# Designing a nanobody against the YodL-like protein of Bacillus coahuilensis

This site on the YodL-like protein of Bacillus coahuilensis mixes aromatic and aliphatic side chains with lysines and acids, across helices, strands and loops. A binder has to cover the nonpolar surface without stranding the charges beside it. The structures here are all computed, and each outcome comes from comparing predicted interfaces, with nothing measured.

Target, possibly one domain of the protein: MWEKVAQKTFFEYELTLYQTEQFGDKKGYQLVHRDTILGSTHDFALEVLYKMLNVQDSIPADYKGRYVSTGDIVQIDEGRKGSTFYRLEVGGWNRINRIHLR

Starting nanobody: QVQLVESGGGLVQAGGSLRLSCAASGNIFLIQDMGWYRQTPGSQRELVATIDPFTATGAGNTNYVDSVKGRFTISGDNAKNTVYLQMSSLKPEDTAVYYCNLLGYNLKKNKLEDYWGQGTQVTVSS

In silico complex, binder last:
Amino acid sequence: MWEKVAQKTFFEYELTLYQTEQFGDKKGYQLVHRDTILGSTHDFALEVLYKMLNVQDSIPADYKGRYVSTGDIVQIDEGRKGSTFYRLEVGGWNRINRIHLR
Amino acid sequence: QVQLVESGGGLVQAGGSLRLSCAASGNIFLIQDMGWYRQTPGSQRELVATIDPFTATGAGNTNYVDSVKGRFTISGDNAKNTVYLQMSSLKPEDTAVYYCNLLGYNLKKNKLEDYWGQGTQVTVSS
Repeated sequence: MWEKVAQKTFFEYELTLYQTEQFGDKKGYQLVHRDTILGSTHDFALEVLYKMLNVQDSIPADYKGRYVSTGDIVQIDEGRKGSTFYRLEVGGWNRINRIHLR
Repeated sequence: QVQLVESGGGLVQAGGSLRLSCAASGNIFLIQDMGWYRQTPGSQRELVATIDPFTATGAGNTNYVDSVKGRFTISGDNAKNTVYLQMSSLKPEDTAVYYCNLLGYNLKKNKLEDYWGQGTQVTVSS
């Protein structure tokens, strides 16, 4: 039995992507996508979402949002641990206070 | 269909060195980790070294089993989906089949999947 060899814990993260109506807006965020992504870290889960929604062949057919870009916000929900919010900025995803989701 | 191609094994005298390579090919959406495991007959496959995360943006953290620390070095080339194991100061107890492992995200199934190479024999003579 070998699936236990890595001794690594993986979590189901629920990611919710928010975008404003127009690139550059500072408010008016709307939910444009939600997904459950398996991984060991927030950074990996965010990278999965980013690539899925920025590579044309992997974008879901019913996705109505823009390519994921600076200013977009992702909420990662971990159930009892609560939620963490990230905004995509130059240089990557940065943790932010939920108050910025306006 | 992800394929892992291992190379670099062989017979070496104690105190010697070998460098293992593992190149991943196929349609891989995103790699979580790569690493090396080893197995002797009658035992379970054991961790040797991992590099995680194996992302496009940089070098991951390396992890080693205690028995190889200071002697083995794992490194990766993310652009080539390739991981290396530099093995130095080899001991007879390092004799094993060495397996490459890749933990990849399967977008279609929405889950992480392990992929394994066929293994390469390393034999260290006294």

Numbering runs sequentially along each chain and follows no antibody scheme. Mutations are always in the binder, and the starting design is the first lead.

## L30→V

With L30→V in CDR1, binding would probably be much improved. Leucine rests against the target's helical F44, E47 and V48, and the shorter valine keeps these and adds K51. The pose shifts, bringing binder F54 onto target D43 and F44 while binder F29 loses its hold on target K51 and M52. The gain may therefore come from reseating the whole binder. This becomes the current lead.

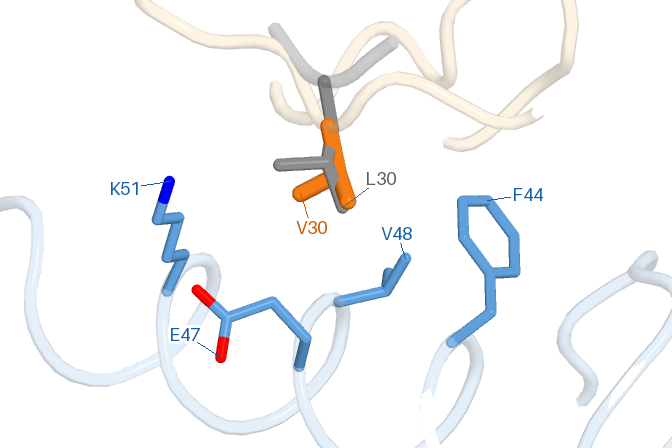
L30→V near target F44, E47, V48 and K51, with the old side chain gray, the new one orange and target residues blue. These views use one predicted model apiece and draw its polar contacts as dashes; only those that persist from model to model count as bonds in the text.

## Q32→S and F54→Y

What Q32→S and F54→Y do to predicted binding is strengthen it. In CDR1, glutamine hydrogen-bonds to target S40 and touches F10 and F44. Serine keeps F44 and bonds to target K8 instead, its hydroxyl being a suitable partner for lysine. In CDR2, tyrosine covers target D43, F44 and E47 as phenylalanine does. Both mutations carry forward, with their separate shares unknown.

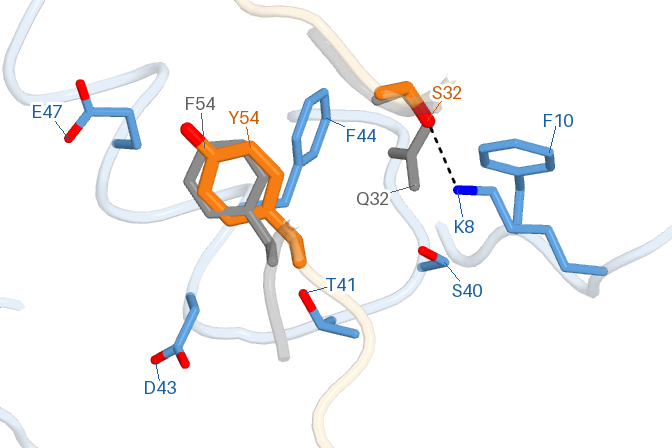
Q32→S and F54→Y near target K8, S40, D43 and F44.

## Y105→Q, N110→K and L112→E

The CDR3 set Y105→Q, N110→K and L112→E is a heavy loser for predicted binding. Q105 bonds to the backbone of target L38 and K110 forms a salt bridge with D35, but nonpolar contact shrinks: position 105 leaves target I37, 110 leaves M52, and 112 leaves L38 and F44. Binder S32 and D33 also lose bonds to target K8. The new polar links apparently cannot repay these losses, and the lead stands.

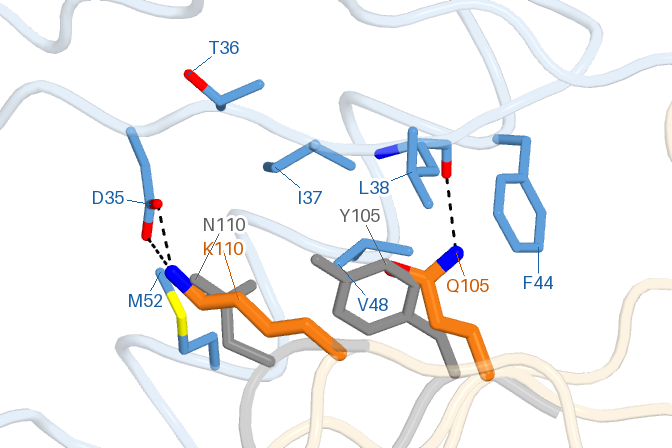
Y105→Q and N110→K near target D35, I37, L38 and F44.

## S32→N, Y54→F and K111→R

Relative to the current lead, S32→N, Y54→F and K111→R seem to disfavor complex formation in the model. Asparagine keeps one hydrogen bond to target K8 but lacks serine's backbone bond, and phenylalanine loses target D43. Position 111 in CDR3 has no lasting contact either way. Either loss could matter, and the set is dropped.

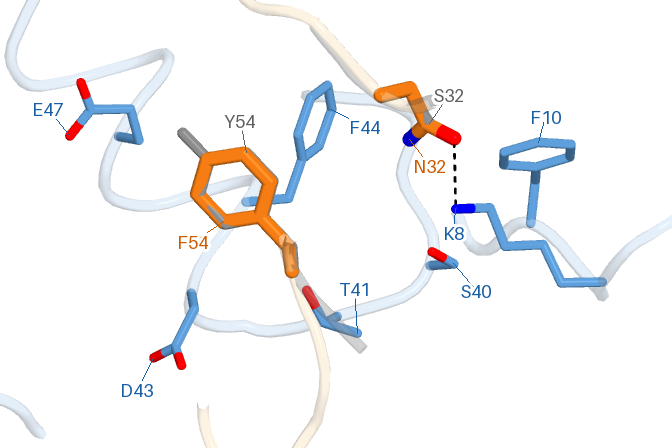
S32→N and Y54→F near target K8, D43 and F44.

## F29→N and D33→S

If F29→N and D33→S are applied to CDR1, binding is expected to fall sharply. F29 only grazes target K51, and N29 makes a backbone hydrogen bond to it. D33 forms salt bridges with target K4 and K8, whereas neutral serine merely brushes K8. The missing charge is the likelier cause, and neither mutation is kept.

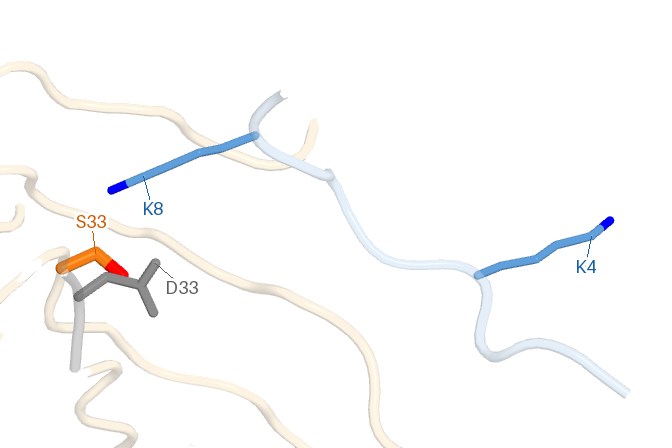
D33→S near target K4 and K8.

## V30→I and S32→I

With V30→I and S32→I, binding would probably be badly compromised. The model cannot place the variant with confidence, so its contacts are unknown. Both side chains grow beside target F44, and isoleucine lacks serine's hydroxyl for target K8, so crowding or lost bonding is plausible. The lead is unchanged.

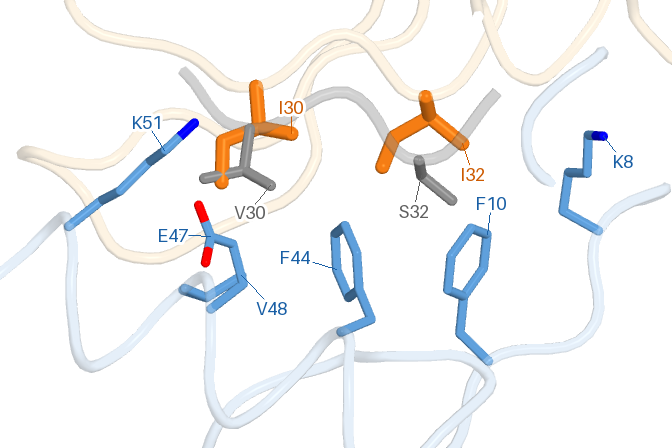
V30→I and S32→I near target K8, F44 and V48.

## K108→R

What K108→R does to predicted binding is leave it about as is. This CDR3 lysine lies against target D57, and arginine adds a salt bridge and a hydrogen bond to that residue's backbone. The bonds bring no clear gain, perhaps because water competes for them. Lysine stays.

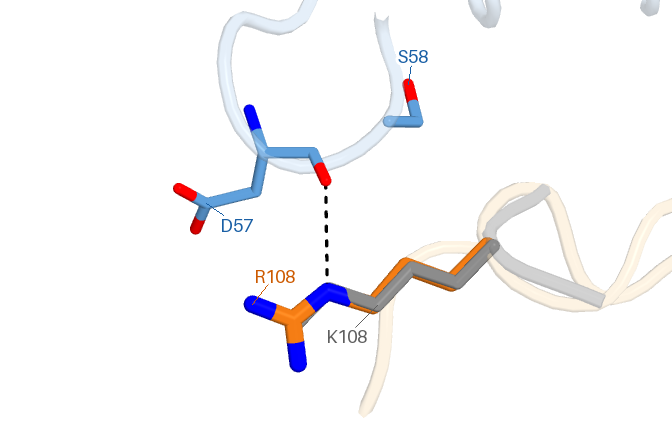
K108→R near target D57 and S58.

## I28→N, P53→R and T57→G

Together, I28→N, P53→R and T57→G are a winner for predicted binding. In CDR1, I28 has no stable contact, and N28 only skims target V55, D57 and S58. The two CDR2 positions make no lasting contact before or after. The contacts do not explain the gain, but all three join the current lead.

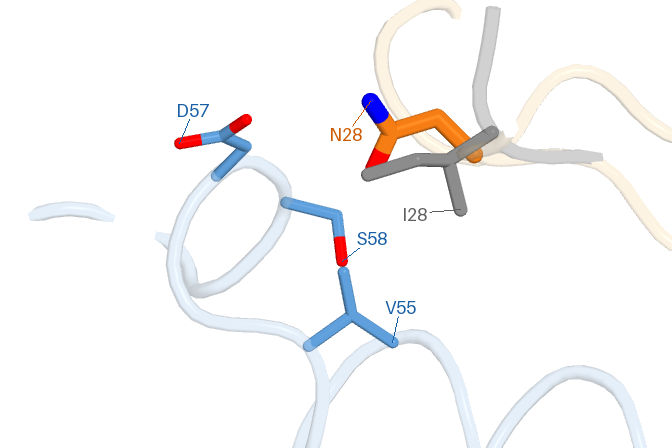
I28→N near target V55, D57 and S58.

## F29→V and Y105→S

Against the current lead, F29→V and Y105→S seem to leave modelled complex formation essentially unaffected. Position 29 still just grazes target K51. Serine keeps target F44 and V48 but gives up I37 and L38. New contacts may compensate, from binder N28 to target S58 and from binder N110 to target T36 and M52. The ring at 105 looks dispensable in this setting, though the pair is not adopted.

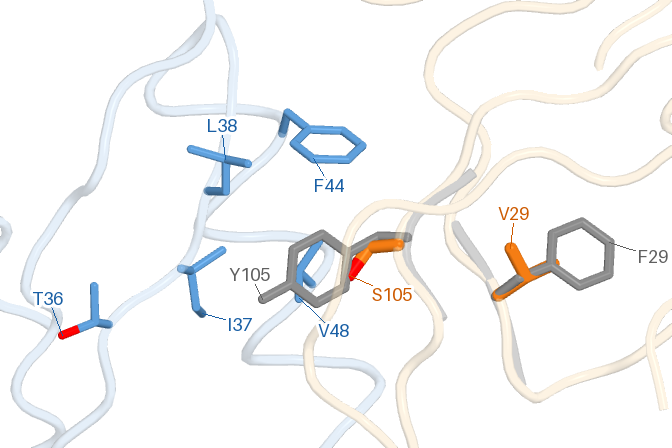
Y105→S and F29→V near target I37, L38, F44 and V48.

## F29→R, D33→T and Y105→G

If F29→R, D33→T and Y105→G are applied, predicted binding drops steeply. No reliable pose emerges. Threonine cannot replace the salt bridge to target K8, glycine removes the side chain covering target I37, L38, F44 and V48, and arginine puts positive charge near target K51. Any of these could contribute, and the lead stands.

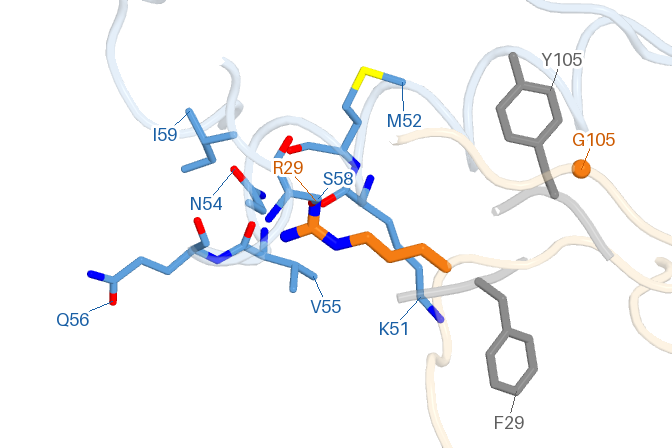
Y105→G and F29→R, laid onto the earlier design's pose, near target K51, M52, V55 and S58.

## L103→F

With L103→F in CDR3, binding would probably be compromised. Both side chains sit against target F10, and the variant even gains hydrogen bonds from binder N28 and F29 to target S58 and K51, respectively. The contacts leave the decline unexplained, although the rigid ring may fit less well. Leucine stays.

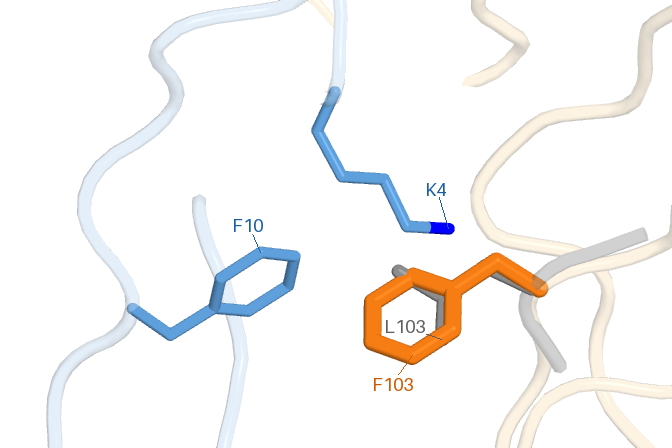
L103→F near target K4 and F10.

## L107→A and N110→Y

What L107→A and N110→Y do to predicted binding is weaken it greatly. The variant has no dependable placement. Alanine is probably too short to cover target V48, K51 and M52 as leucine does, while bulky tyrosine replaces the amide that bonds to target D35. Both CDR3 mutations are discarded.

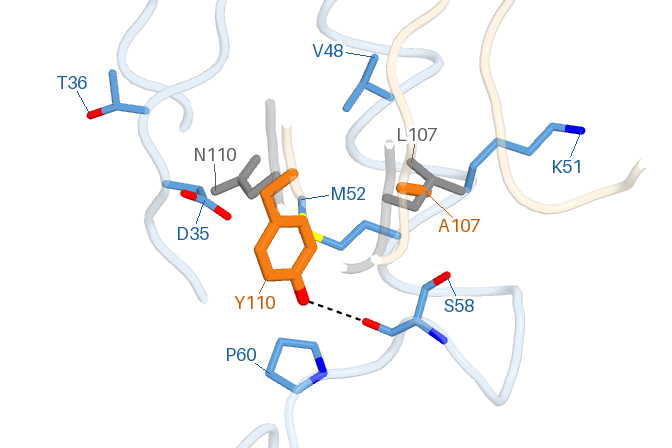
N110→Y and L107→A near target D35, V48, K51 and M52.

## V30→P and Y54→T

The pair V30→P and Y54→T is a major loser for predicted binding. The pose moves, and neither new residue holds a steady contact. Position 30 leaves target F44, E47, V48 and K51, and position 54 leaves D43 and F44. Proline may distort CDR1, and threonine may lack the reach for the helix. The lead is retained.

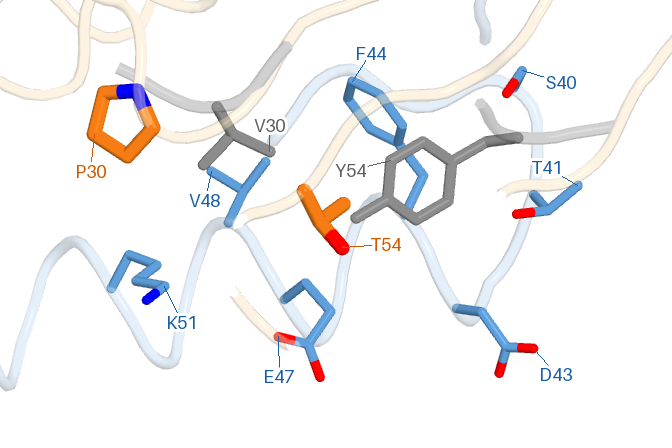
V30→P and Y54→T near target D43, F44, E47 and V48.

## F29→S and L103→F

Compared with the current lead, F29→S and L103→F seem to strongly disfavor the modelled complex, and no trustworthy pose results. L103→F, beside target F10, is milder alone, so serine appears to add harm. F29 hardly touches target K51, which suggests that its nonpolar bulk supports the binder's own loop. Neither mutation is kept.

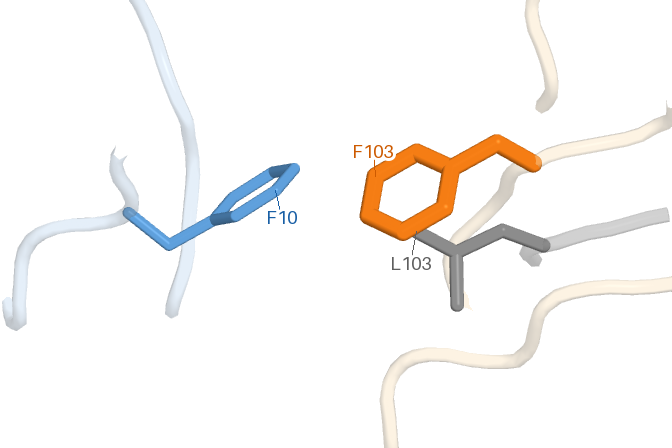
L103→F near target F10.

## N28→H, Y105→L and D114→W

If N28→H, Y105→L and D114→W are applied, binding is expected to go down. H28 settles against target D57, and CDR3's W114 trades a faint touch on target K4 for packing on V5 and A6. Meanwhile position 105 loses target I37, binder N110 its bond to target D35, and binder L112 its contact with target F44. The new contacts may come at the expense of CDR3's fit, and the lead stands.

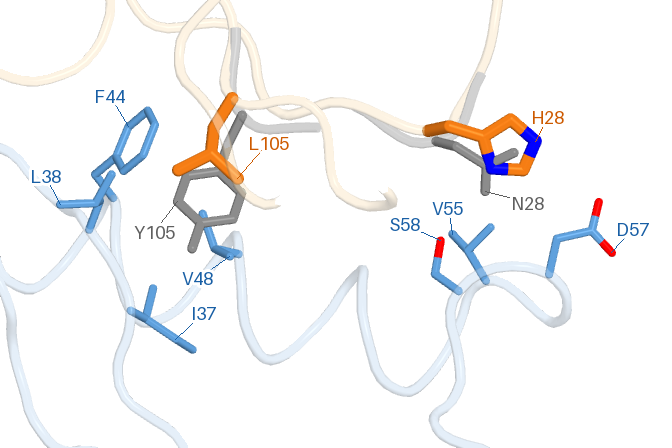
Y105→L and N28→H near target I37, F44 and D57.

## L107→H

With L107→H, binding would probably be severely compromised. The model finds no convincing pose. Leucine lies on target V48, K51 and M52, a largely nonpolar surface that likely suits a polar ring poorly. This lone mutation shows how sensitive the position is, and leucine stays.

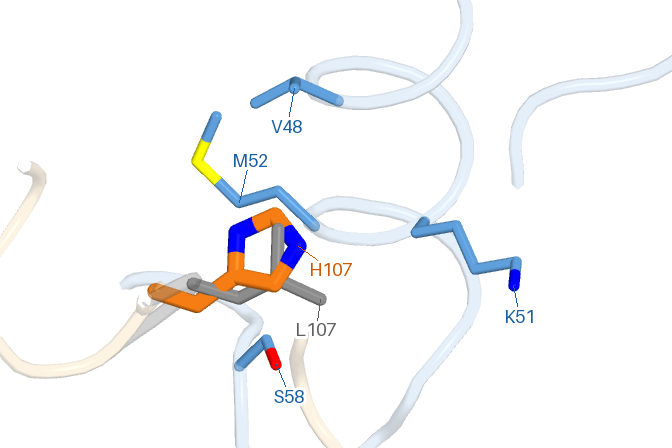
L107→H near target V48, K51, M52 and S58.

## L112→Y

What L112→Y does to predicted binding is weaken it substantially. Tyrosine keeps target F10, L38 and F44, adds V5 and bonds to the L38 backbone. However, binder L103 loses target F10, and binder Y105 loses target I37 and L38. The larger ring seems to displace its neighbors, and it is not adopted.

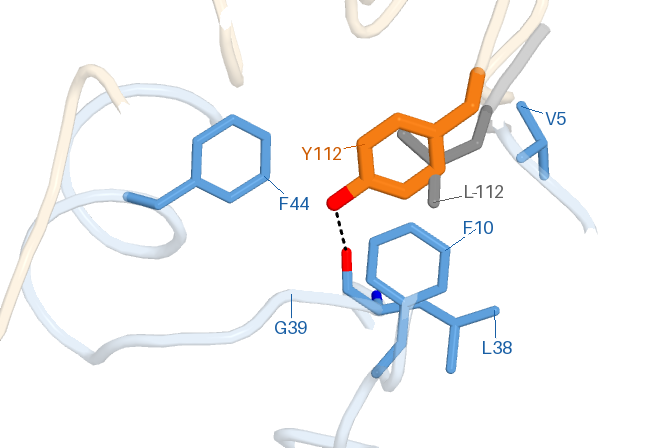
L112→Y near target V5, F10, L38 and F44.

## S32→V, L107→N and N110→K

The set S32→V, L107→N and N110→K is a big loser for predicted binding. Its placement is too uncertain to read contacts. Valine removes the hydroxyl by target K8, asparagine puts a polar group by target V48 and M52, and lysine replaces the amide bonded to target D35. The change at 107 fits the other results there, but is not isolated. The lead is unchanged.

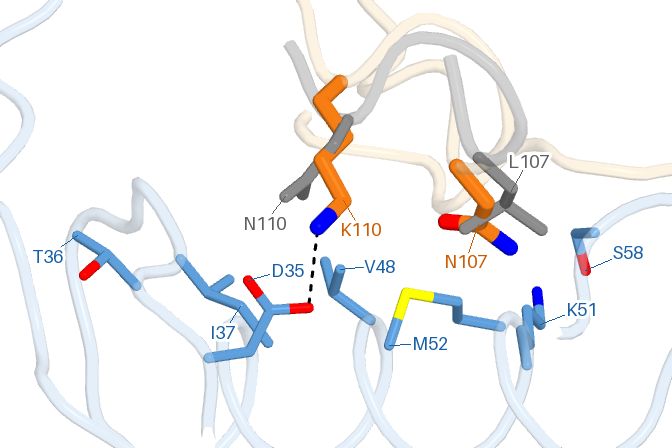
L107→N and N110→K near target D35, V48, K51 and M52.

## What the target wants from a binder

The best design carries I28→N, L30→V, Q32→S, P53→R, F54→Y and T57→G. It is predicted to bind far better than the start, with a confidently modelled interface.

Final nanobody: QVQLVESGGGLVQAGGSLRLSCAASGNNFVISDMGWYRQTPGSQRELVATIDRYTAGGAGNTNYVDSVKGRFTISGDNAKNTVYLQMSSLKPEDTAVYYCNLLGYNLKKNKLEDYWGQGTQVTVSS

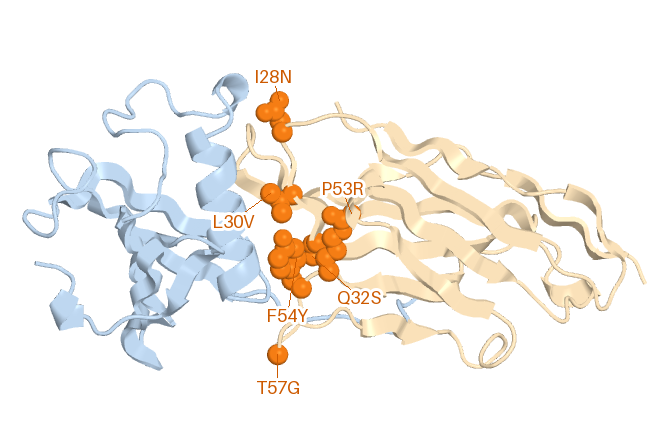
The whole final complex, with the target pale blue, the binder pale orange and side chains that differ from the start as orange spheres.

The predictions favor closely fitted aliphatic side chains on the target's nonpolar surface: valine at binder position 30 against the F44 helix, and leucines at 103 on F10, at 107 on V48, K51 and M52, and at 112 between F10, L38 and F44. Binder Y54 and Y105 add cover around target F44, though serine at 105 is tolerated alongside F29→V.

For the target's charges, the predictions favor a small hydroxyl at binder position 32 and aspartates at 33 and 52, all facing K8, plus asparagine at 110 facing D35. Support here is less direct, since 32, 33 and 110 change only in combinations and 52 is never varied.

The predictions argue against aromatic rings at binder positions 103 and 112, polar residues at 107 and, less certainly, polar residues at 29 or loss of the charge at 33. Extra hydrogen bonds and salt bridges do not by themselves raise predicted binding, especially when they cost existing packing.